The surface we are looking at is a mostly helical stretch near the N terminus of a bacterial YCII-related domain-containing protein, together with a neighbouring strand and loops. An antibody Fv covers it. Every structure and every effect on binding that follows is computed rather than measured.

Here is the target: MSYRAVEDFMPLALQHGPAHVARLHEFRDRGLLLMVGTFDEPMNGDAMGVFTTREAAEEFIAGDPFVLGGVVASHSVRPWNEVLHPG

And here is the starting antibody: VH: QVQLVQSGAEVKKPGASVKVSCKASGYTSTPQLFNWMRQAPGQGLEWMGWINPKNGEATYADKFQGRVTFTLDTSISTAYMELSRLRSDDTAVYYCARLEPSKKKKNALEEIWGQGTLVTVSS VL: DVVMTQSPLSLPVTLGQPASISCRSSQSLLFFFGMSALHWYLQKPGQSPQLLIYLASLRVSGVPDRFSGSGSGTDFTLKISRVEAEDVGVYYCMQGLQLPYTFGQGTKLEIK

Co-folded model of the target and the binder:
Amino acid sequence: MSYRAVEDFMPLALQHGPAHVARLHEFRDRGLLLMVGTFDEPMNGDAMGVFTTREAAEEFIAGDPFVLGGVVASHSVRPWNEVLHPG
Amino acid sequence: QVQLVQSGAEVKKPGASVKVSCKASGYTSTPQLFNWMRQAPGQGLEWMGWINPKNGEATYADKFQGRVTFTLDTSISTAYMELSRLRSDDTAVYYCARLEPSKKKKNALEEIWGQGTLVTVSS
Amino acid sequence: DVVMTQSPLSLPVTLGQPASISCRSSQSLLFFFGMSALHWYLQKPGQSPQLLIYLASLRVSGVPDRFSGSGSGTDFTLKISRVEAEDVGVYYCMQGLQLPYTFGQGTKLEIK
Repeated sequence: MSYRAVEDFMPLALQHGPAHVARLHEFRDRGLLLMVGTFDEPMNGDAMGVFTTREAAEEFIAGDPFVLGGVVASHSVRPWNEVLHPG
Repeated sequence: QVQLVQSGAEVKKPGASVKVSCKASGYTSTPQLFNWMRQAPGQGLEWMGWINPKNGEATYADKFQGRVTFTLDTSISTAYMELSRLRSDDTAVYYCARLEPSKKKKNALEEIWGQGTLVTVSS
Repeated sequence: DVVMTQSPLSLPVTLGQPASISCRSSQSLLFFFGMSALHWYLQKPGQSPQLLIYLASLRVSGVPDRFSGSGSGTDFTLKISRVEAEDVGVYYCMQGLQLPYTFGQGTKLEIK
């Protein structure tokens, strides 16, 4: 899963952040979300998440406060194969 | 410049309802949430909730759930707060506010408050 | 709900002297980007509240640099390096991490 944020995302991200974080924890606790992160350089609100299935990612997006609240300008879901696992 | 102008003071009896308006001017292209707060005389601030002008969905603090309704009229850029079954302890100044992107610096913000609306609930 | 506790609640200050206001939250306010969702407001007499500091340390544009915020997690401080007459009013901290948003009790700053 990949998110691209709107320009000037910070006011909406600040306000929708609590509900978004709660959803991240919910999906991790259900074993559906494996990892999530944001980017620096630039810190523009873009994010990436790795889910166990496409269906889990699509469920997350459909109810994500950042999508519904207008923080996310666009999103995509692509299957990927882990080639090398650290550790 | 974003400005928020609220409707005038109101006097109500217990059990009545009140509807406060908050008109915004100078909107940007990205809609921002309308927050509602209140302040009882001589007391601190209390957050009541918000409404999202993008989709019309409201979030209410649990304390007000079932008594408060937030609505919008996007054609005139106005948010409304309606509080029902008023009690004397609902006497307060009611404020609307919005976080806005700063035009002076990227990813900076500012917050614009309405002037406040005094609602007095007395027998 | 997150409880916000301010001290002192009353702060008489001599003009030109520093002032410091403490705010403590009942839970960590750590947020995205390594920042804390703690905000400071000033309500001048007869006015609406105005945001001074957001994310613990970032000044709103136009706020004088004599105002500074610091702290992380649960303990936060607003400092005024040299108090001026226009700084009189009630200062509130607010947490923006968890709904409902909650405010501290307020600190009334007065010139003595």

HC and LC mark the antibody's heavy and light chains, and residues without a chain label belong to the target. Numbering runs sequentially along each chain, not by an antibody scheme. Each mutant is made from the running best, which at first is the starting antibody.

## LC Leu55Phe

We begin in CDR-L2, where LC Leu55 rests against the target's Leu14. Changing it to phenylalanine is predicted to weaken binding. The mutant cannot be placed on the target with confidence, so we can only suspect that the ring is too bulky here. The leucine stays.

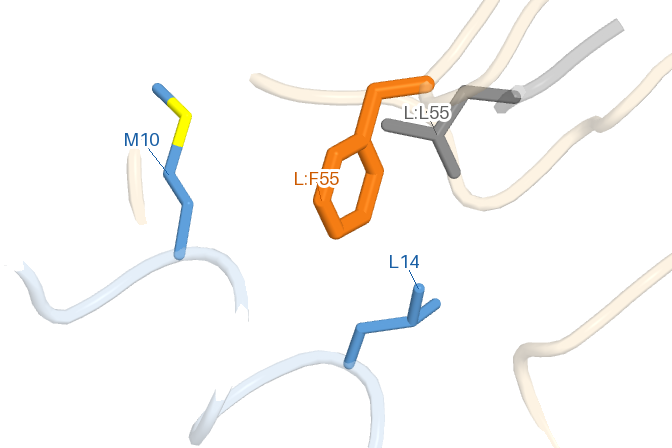
LC Leu55Phe is shown by Met10 and Leu14, with the old side chain gray, the new one orange and target residues blue. Dashes in these pictures mark polar contacts in a single prediction; the discussion ignores those that don't recur across predictions.

## HC Leu33Tyr and LC Phe33Ala

HC Leu33 lies against Gln15 and His16, and LC Phe33 against Phe9 and Met43. With tyrosine and alanine in their respective places, the modelled interaction gains strength over the running best, and we carry both forward.

The tyrosine keeps both neighbours and adds a backbone hydrogen bond to Gln15, although HC Asn35 loses its own bond to that residue. The alanine gives up Phe9, keeps Met43 and makes a backbone hydrogen bond to Thr38. Elsewhere, HC Lys106 forms a salt bridge with Glu7. The new polar contacts may explain the gain, but this mutant cannot apportion the credit.

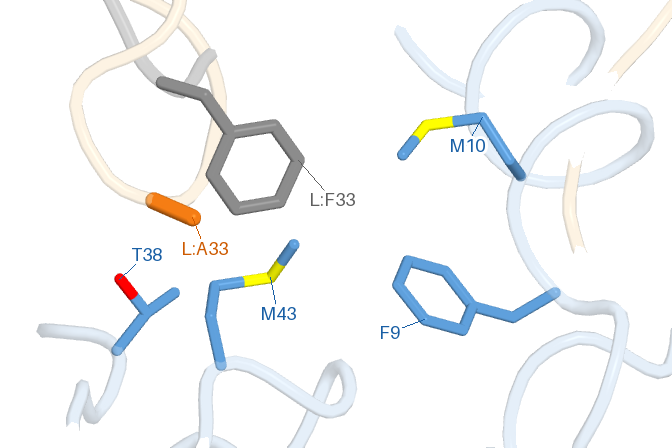
LC Phe33Ala is shown with Phe9, Met10, Thr38 and Met43.

## HC Asn107Ser and LC Leu55Tyr

In CDR-H3, HC Asn107 touches Asp8 and Phe9 and makes backbone-mediated hydrogen bonds with Asp8, Phe9 and Met10. LC Leu55 now meets Met10 and Leu14. If we introduce serine and tyrosine, the predicted verdict is severe impairment.

No reliable binding arrangement emerges. Serine may be too short for those hydrogen bonds, and a ring may again crowd LC position 55. Either could be responsible, and we keep neither.

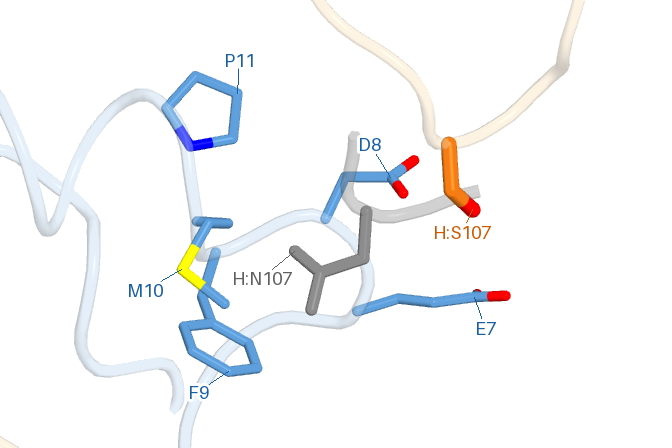
HC Asn107Ser is laid onto the earlier design's pose, beside Glu7, Asp8, Phe9, Met10 and Pro11.

## LC Leu97Val and LC Tyr101Ile

Over in CDR-L3, LC Leu97 contacts Val21 and LC Tyr101 contacts Pro18. With valine and isoleucine there, computed affinity is diminished versus the running best.

The valine only grazes Pro18 and Val21, and the isoleucine makes no lasting contact. The smaller side chains probably fall short of this hydrophobic patch, and we set the pair aside.

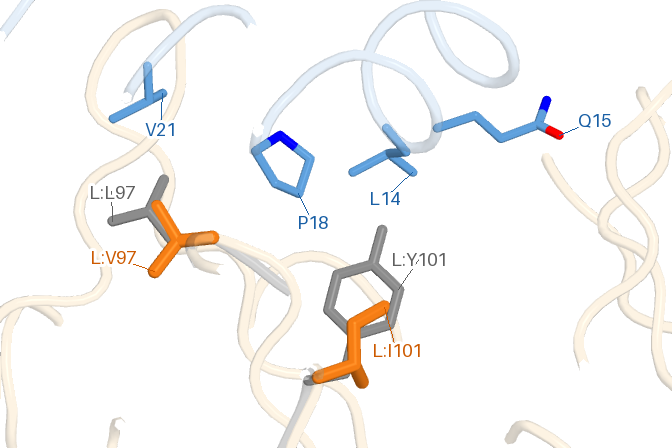
LC Tyr101Ile and LC Leu97Val appear with Leu14, Gln15, Pro18 and Val21.

## HC Leu99Ile and LC Leu99Phe

HC Leu99 sits on Pro11 and Leu14, while LC Leu99 sits on Pro18. Making the first isoleucine and the second phenylalanine weakens predicted binding, so both leucines remain.

The phenylalanine still reaches Pro18, but the isoleucine merely brushes Pro11, Leu14 and Gln15. Isoleucine branches closer to the backbone than leucine, which may loosen the fit, though the phenylalanine could contribute too.

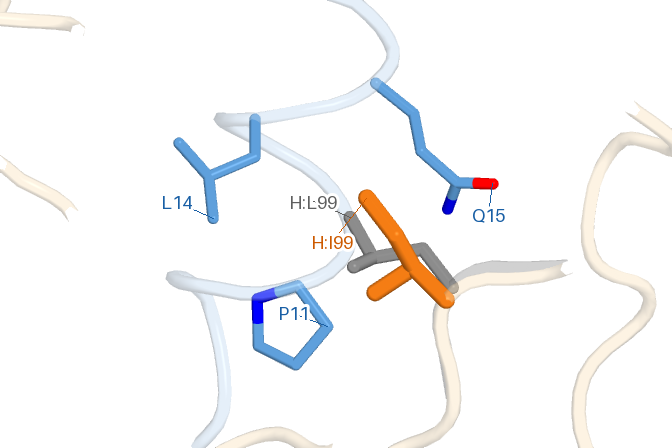
HC Leu99Ile is shown near Pro11, Leu14 and Gln15.

## HC Tyr33Leu

In CDR-H1, HC Tyr33 covers Gln15 and His16 and has its backbone hydrogen bond to Gln15. When we return it to leucine, the modelled interaction loses strength against the running best.

Leucine holds on to Gln15 but loses His16 and the hydrogen bond. Because this mutation stands alone, it tells us that the tyrosine itself contributes, perhaps because its broad ring spans both residues and steadies the loop. We keep it.

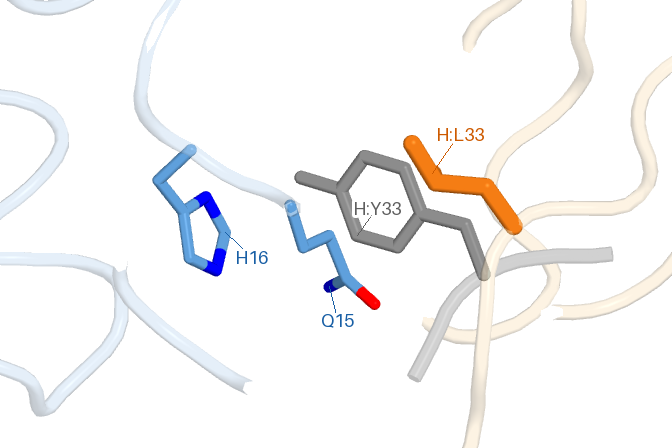
HC Tyr33Leu is shown against Gln15 and His16.

## HC Tyr33Leu and LC Phe31His

Now the same mutation beside Gln15 and His16 comes with histidine in place of LC Phe31, which touches Gly17, Val21 and Phe66. If both go in, the prediction is impaired binding.

The antibody shifts on the target. The leucine meets Leu12 and Gln15, the histidine meets Pro18, and HC Ser29 gains a hydrogen bond to Asp8, while the salt bridge to Glu7 disappears. Losing the tyrosine could suffice to explain the result, so the histidine's role is uncertain. Neither goes forward.

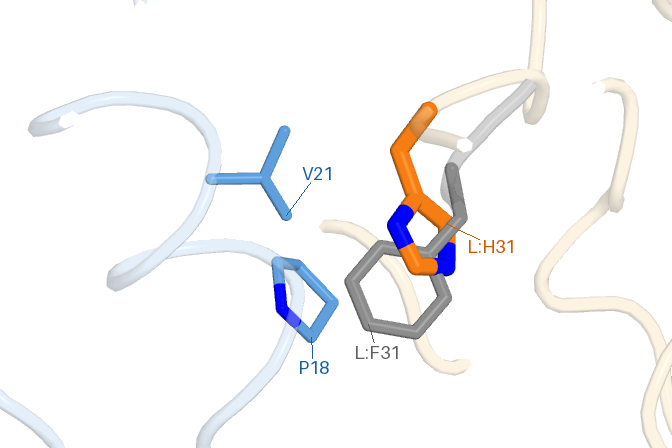
LC Phe31His appears by Pro18 and Val21, with the old binder laid onto the new pose.

## LC Gln98Thr and LC Tyr101Trp

LC Gln98 only skims Pro18, whereas LC Tyr101 leans on it. With threonine and tryptophan in these places, expected affinity falls below the running best.

The tryptophan stays on Pro18, the threonine has no stable contact, and HC Leu99 loses Pro11. The larger ring may disturb nearby packing, but we cannot separate the two mutations, and both are dropped.

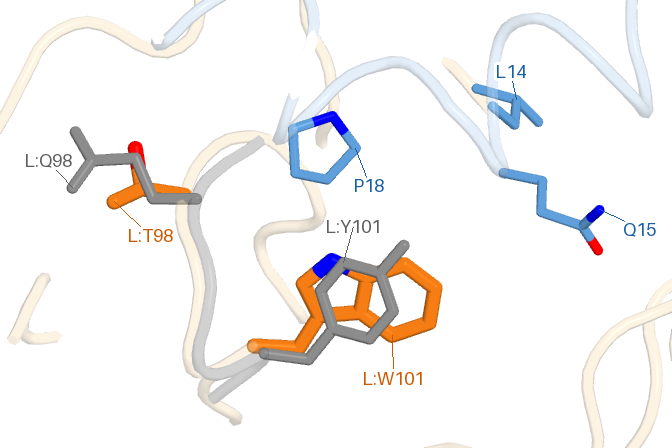
LC Tyr101Trp and LC Gln98Thr are shown with Leu14, Gln15 and Pro18.

## HC Pro31Lys and HC Ala108Gly

HC Pro31 contacts Leu12 and makes a backbone hydrogen bond to Gln15, while HC Ala108 hardly reaches Pro11. Replacing them with lysine and glycine is predicted to strengthen binding, and both join the running best.

The new residues make the same contacts as the old, so those do not explain the gain. Elsewhere, LC Phe32 picks up Met10 and loses Gly45, and LC His39 replaces HC Leu109 against Leu14. Both mutations allow more backbone freedom, which might let the loops settle better.

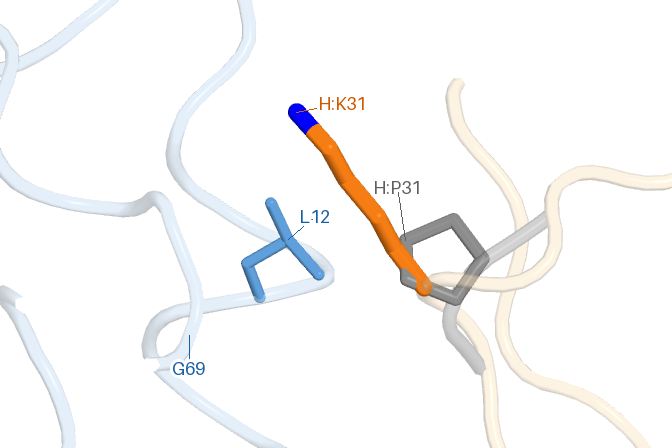
HC Pro31Lys is shown beside Leu12 and Gly69.

## LC His39Met

LC His39, as we just saw, touches Leu14. With methionine there, the modelled interaction keeps roughly the strength of the running best.

The methionine finds no consistent contact, but HC Leu109 returns to Leu14 and may make up the difference. The histidine stays, although its contact seems dispensable.

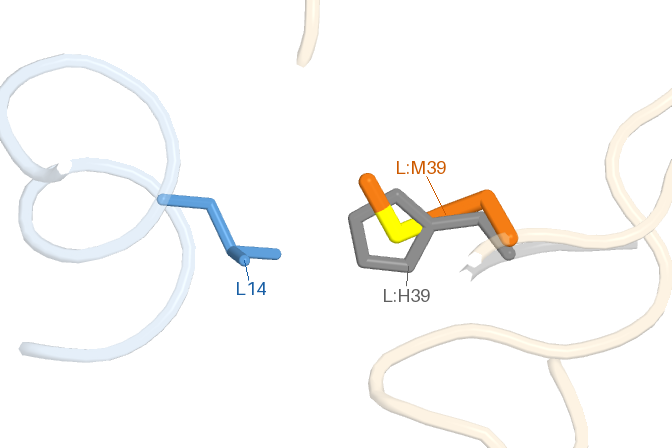
LC His39Met is shown next to Leu14.

## LC Phe31Ala and LC Ala33Leu

In CDR-L1, LC Phe31 lies on Gly17, Val21 and Phe66, while LC Ala33 touches Met43 and has a backbone hydrogen bond to Thr38. If we shrink the first to alanine and enlarge the second to leucine, the computed verdict is improvement. We carry both forward.

The new alanine scarcely reaches Val21. The leucine lacks the hydrogen bond but nestles among Phe9, Met10, Thr38 and Met43, a largely nonpolar patch suited to an aliphatic side chain. Between them, LC Phe32 leaves Phe9, Met10 and Thr38 for Ala13 and Leu14. Redistributing bulk probably improves the fit of the whole loop, so the credit belongs to the pair.

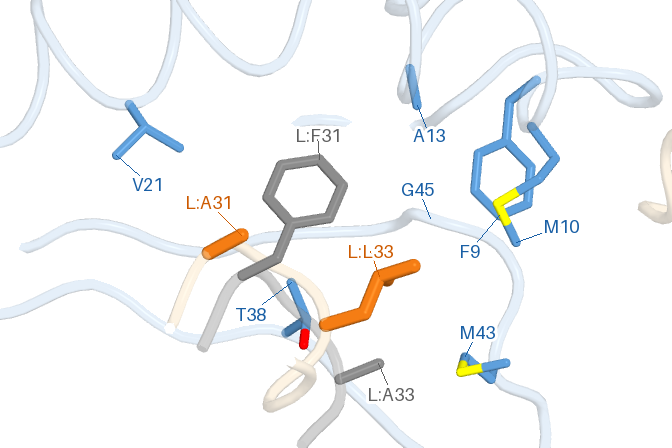
LC Ala33Leu and LC Phe31Ala appear among target residues including Phe9, Met10, Val21, Thr38 and Met43.

## HC Trp50Ser and HC Asn107Leu

HC Trp50, in CDR-H2, rests on Gln15, and HC Asn107 at this point rests on Phe9. With serine and leucine substituted, predicted affinity is diminished versus the running best.

The leucine reaches Phe9, Met10 and Met43, and HC Lys103 gains a salt bridge with Asp8, but the serine loses hold of the target. Uncovering Gln15, or removing an amide able to bond to the target's backbone, may outweigh those additions. We keep neither mutation.

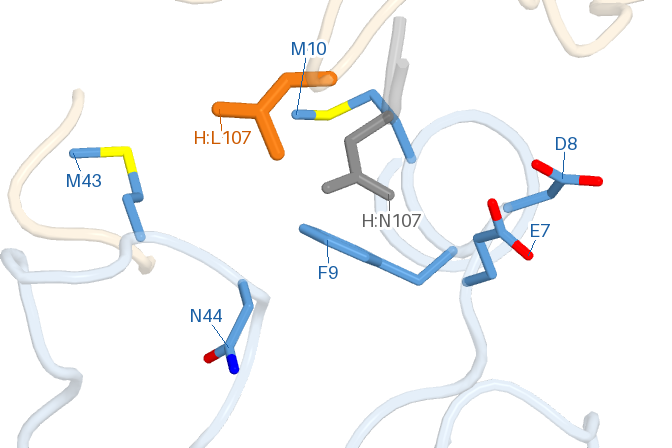
HC Asn107Leu is shown with Glu7, Asp8, Phe9, Met10, Met43 and Asn44.

## LC Gly96Tyr

LC Gly96, in CDR-L3, makes only glancing contact with Pro18. Tyrosine here weakens computed binding.

The ring reaches Leu14, but LC His39 loses that residue and LC Phe32 loses Gly17. The tyrosine may crowd its neighbours, or the loop may need glycine's flexibility. The glycine remains.

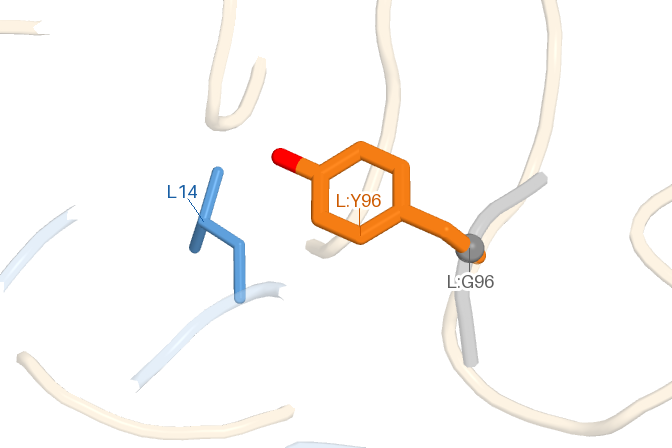
LC Gly96Tyr is shown beside Leu14.

## HC Leu109Ile

HC Leu109 lies across Met10, Pro11 and Leu14. The isoleucine mutant is predicted to keep about the strength of the running best.

It touches the same residues, with some contacts traded elsewhere, which suggests that either hydrophobic shape fits. With no clear gain, we stay with leucine.

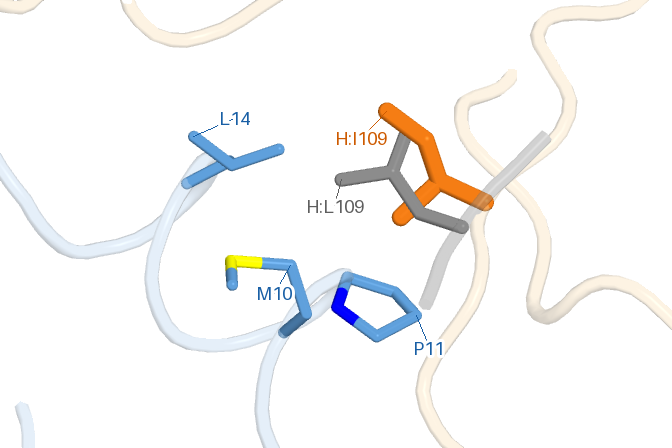
HC Leu109Ile is shown over Met10, Pro11 and Leu14.

## LC Met35Lys

LC Met35, in CDR-L1, just brushes Met43. With lysine there, predicted affinity is improved over the running best, and we keep the mutation.

The lysine's contact with Met43 is just as faint and does not explain the result. Elsewhere, HC Gln32 gains Leu12 and HC Asn107 forms a hydrogen bond to the backbone of Asp8, so the benefit may be indirect.

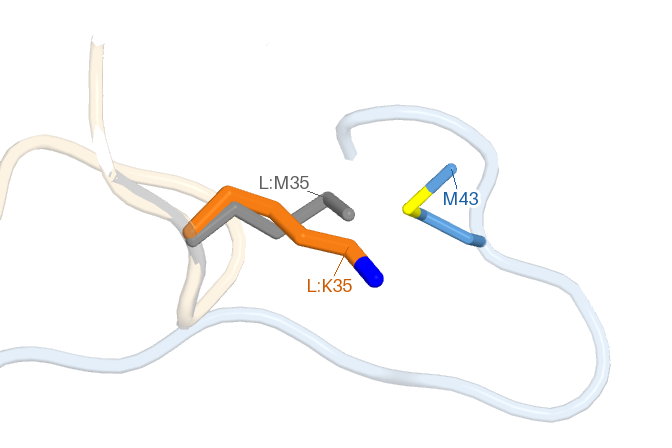
LC Met35Lys is shown near Met43.

## What this target wants

That mutant is the best design overall: VH: QVQLVQSGAEVKKPGASVKVSCKASGYTSTKQYFNWMRQAPGQGLEWMGWINPKNGEATYADKFQGRVTFTLDTSISTAYMELSRLRSDDTAVYYCARLEPSKKKKNGLEEIWGQGTLVTVSS VL: DVVMTQSPLSLPVTLGQPASISCRSSQSLLAFLGKSALHWYLQKPGQSPQLLIYLASLRVSGVPDRFSGSGSGTDFTLKISRVEAEDVGVYYCMQGLQLPYTFGQGTKLEIK

It differs from the start by HC Pro31Lys, HC Leu33Tyr, HC Ala108Gly, LC Phe31Ala, LC Phe33Leu and LC Met35Lys. It is predicted to bind far better, and its interface is modelled with confidence.

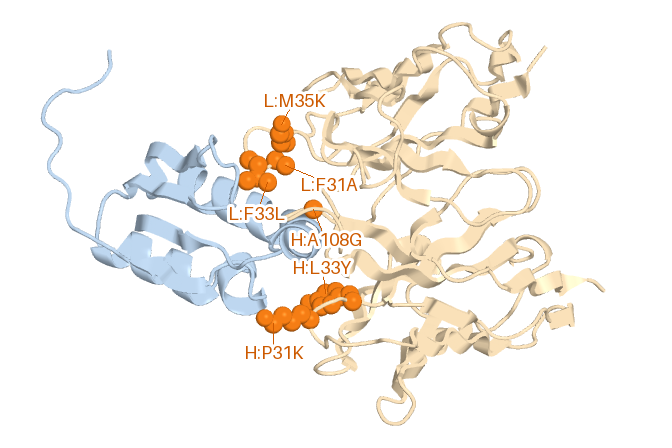
The whole final complex has the target pale blue, the binder pale orange and the side chains that differ from the start as orange spheres.

The predictions favor closely fitted hydrophobic cover along the target's helical stretch. HC Leu99, HC Leu109, LC Tyr54 and LC Leu55 share the patch formed by Met10, Pro11 and Leu14, while LC Leu97, LC Leu99 and LC Tyr101 cover Pro18 and Val21. In CDR-L1, the favored combination is a small LC Ala31, the LC Phe32 ring against the helix, and LC Leu33 reaching Phe9 and Met43.

Around Gln15 and His16, the predictions favor aromatic cover, most clearly from HC Tyr33, with HC Trp50 alongside. The acidic loop takes polar partners: HC Lys106 for Glu7 and HC Asn107 for the backbone of Asp8. LC Lys35 is also favored, as are HC Lys31 and HC Gly108 together, for less evident reasons.

The predictions argue against aromatic bulk at LC positions 55 and 96. More tentatively, since these mutations come in pairs, they argue against trimming the side chains over Pro18 and Val21, or replacing HC Trp50, HC Leu99 or HC Asn107. On this surface, a new contact has to be weighed against the ones it displaces.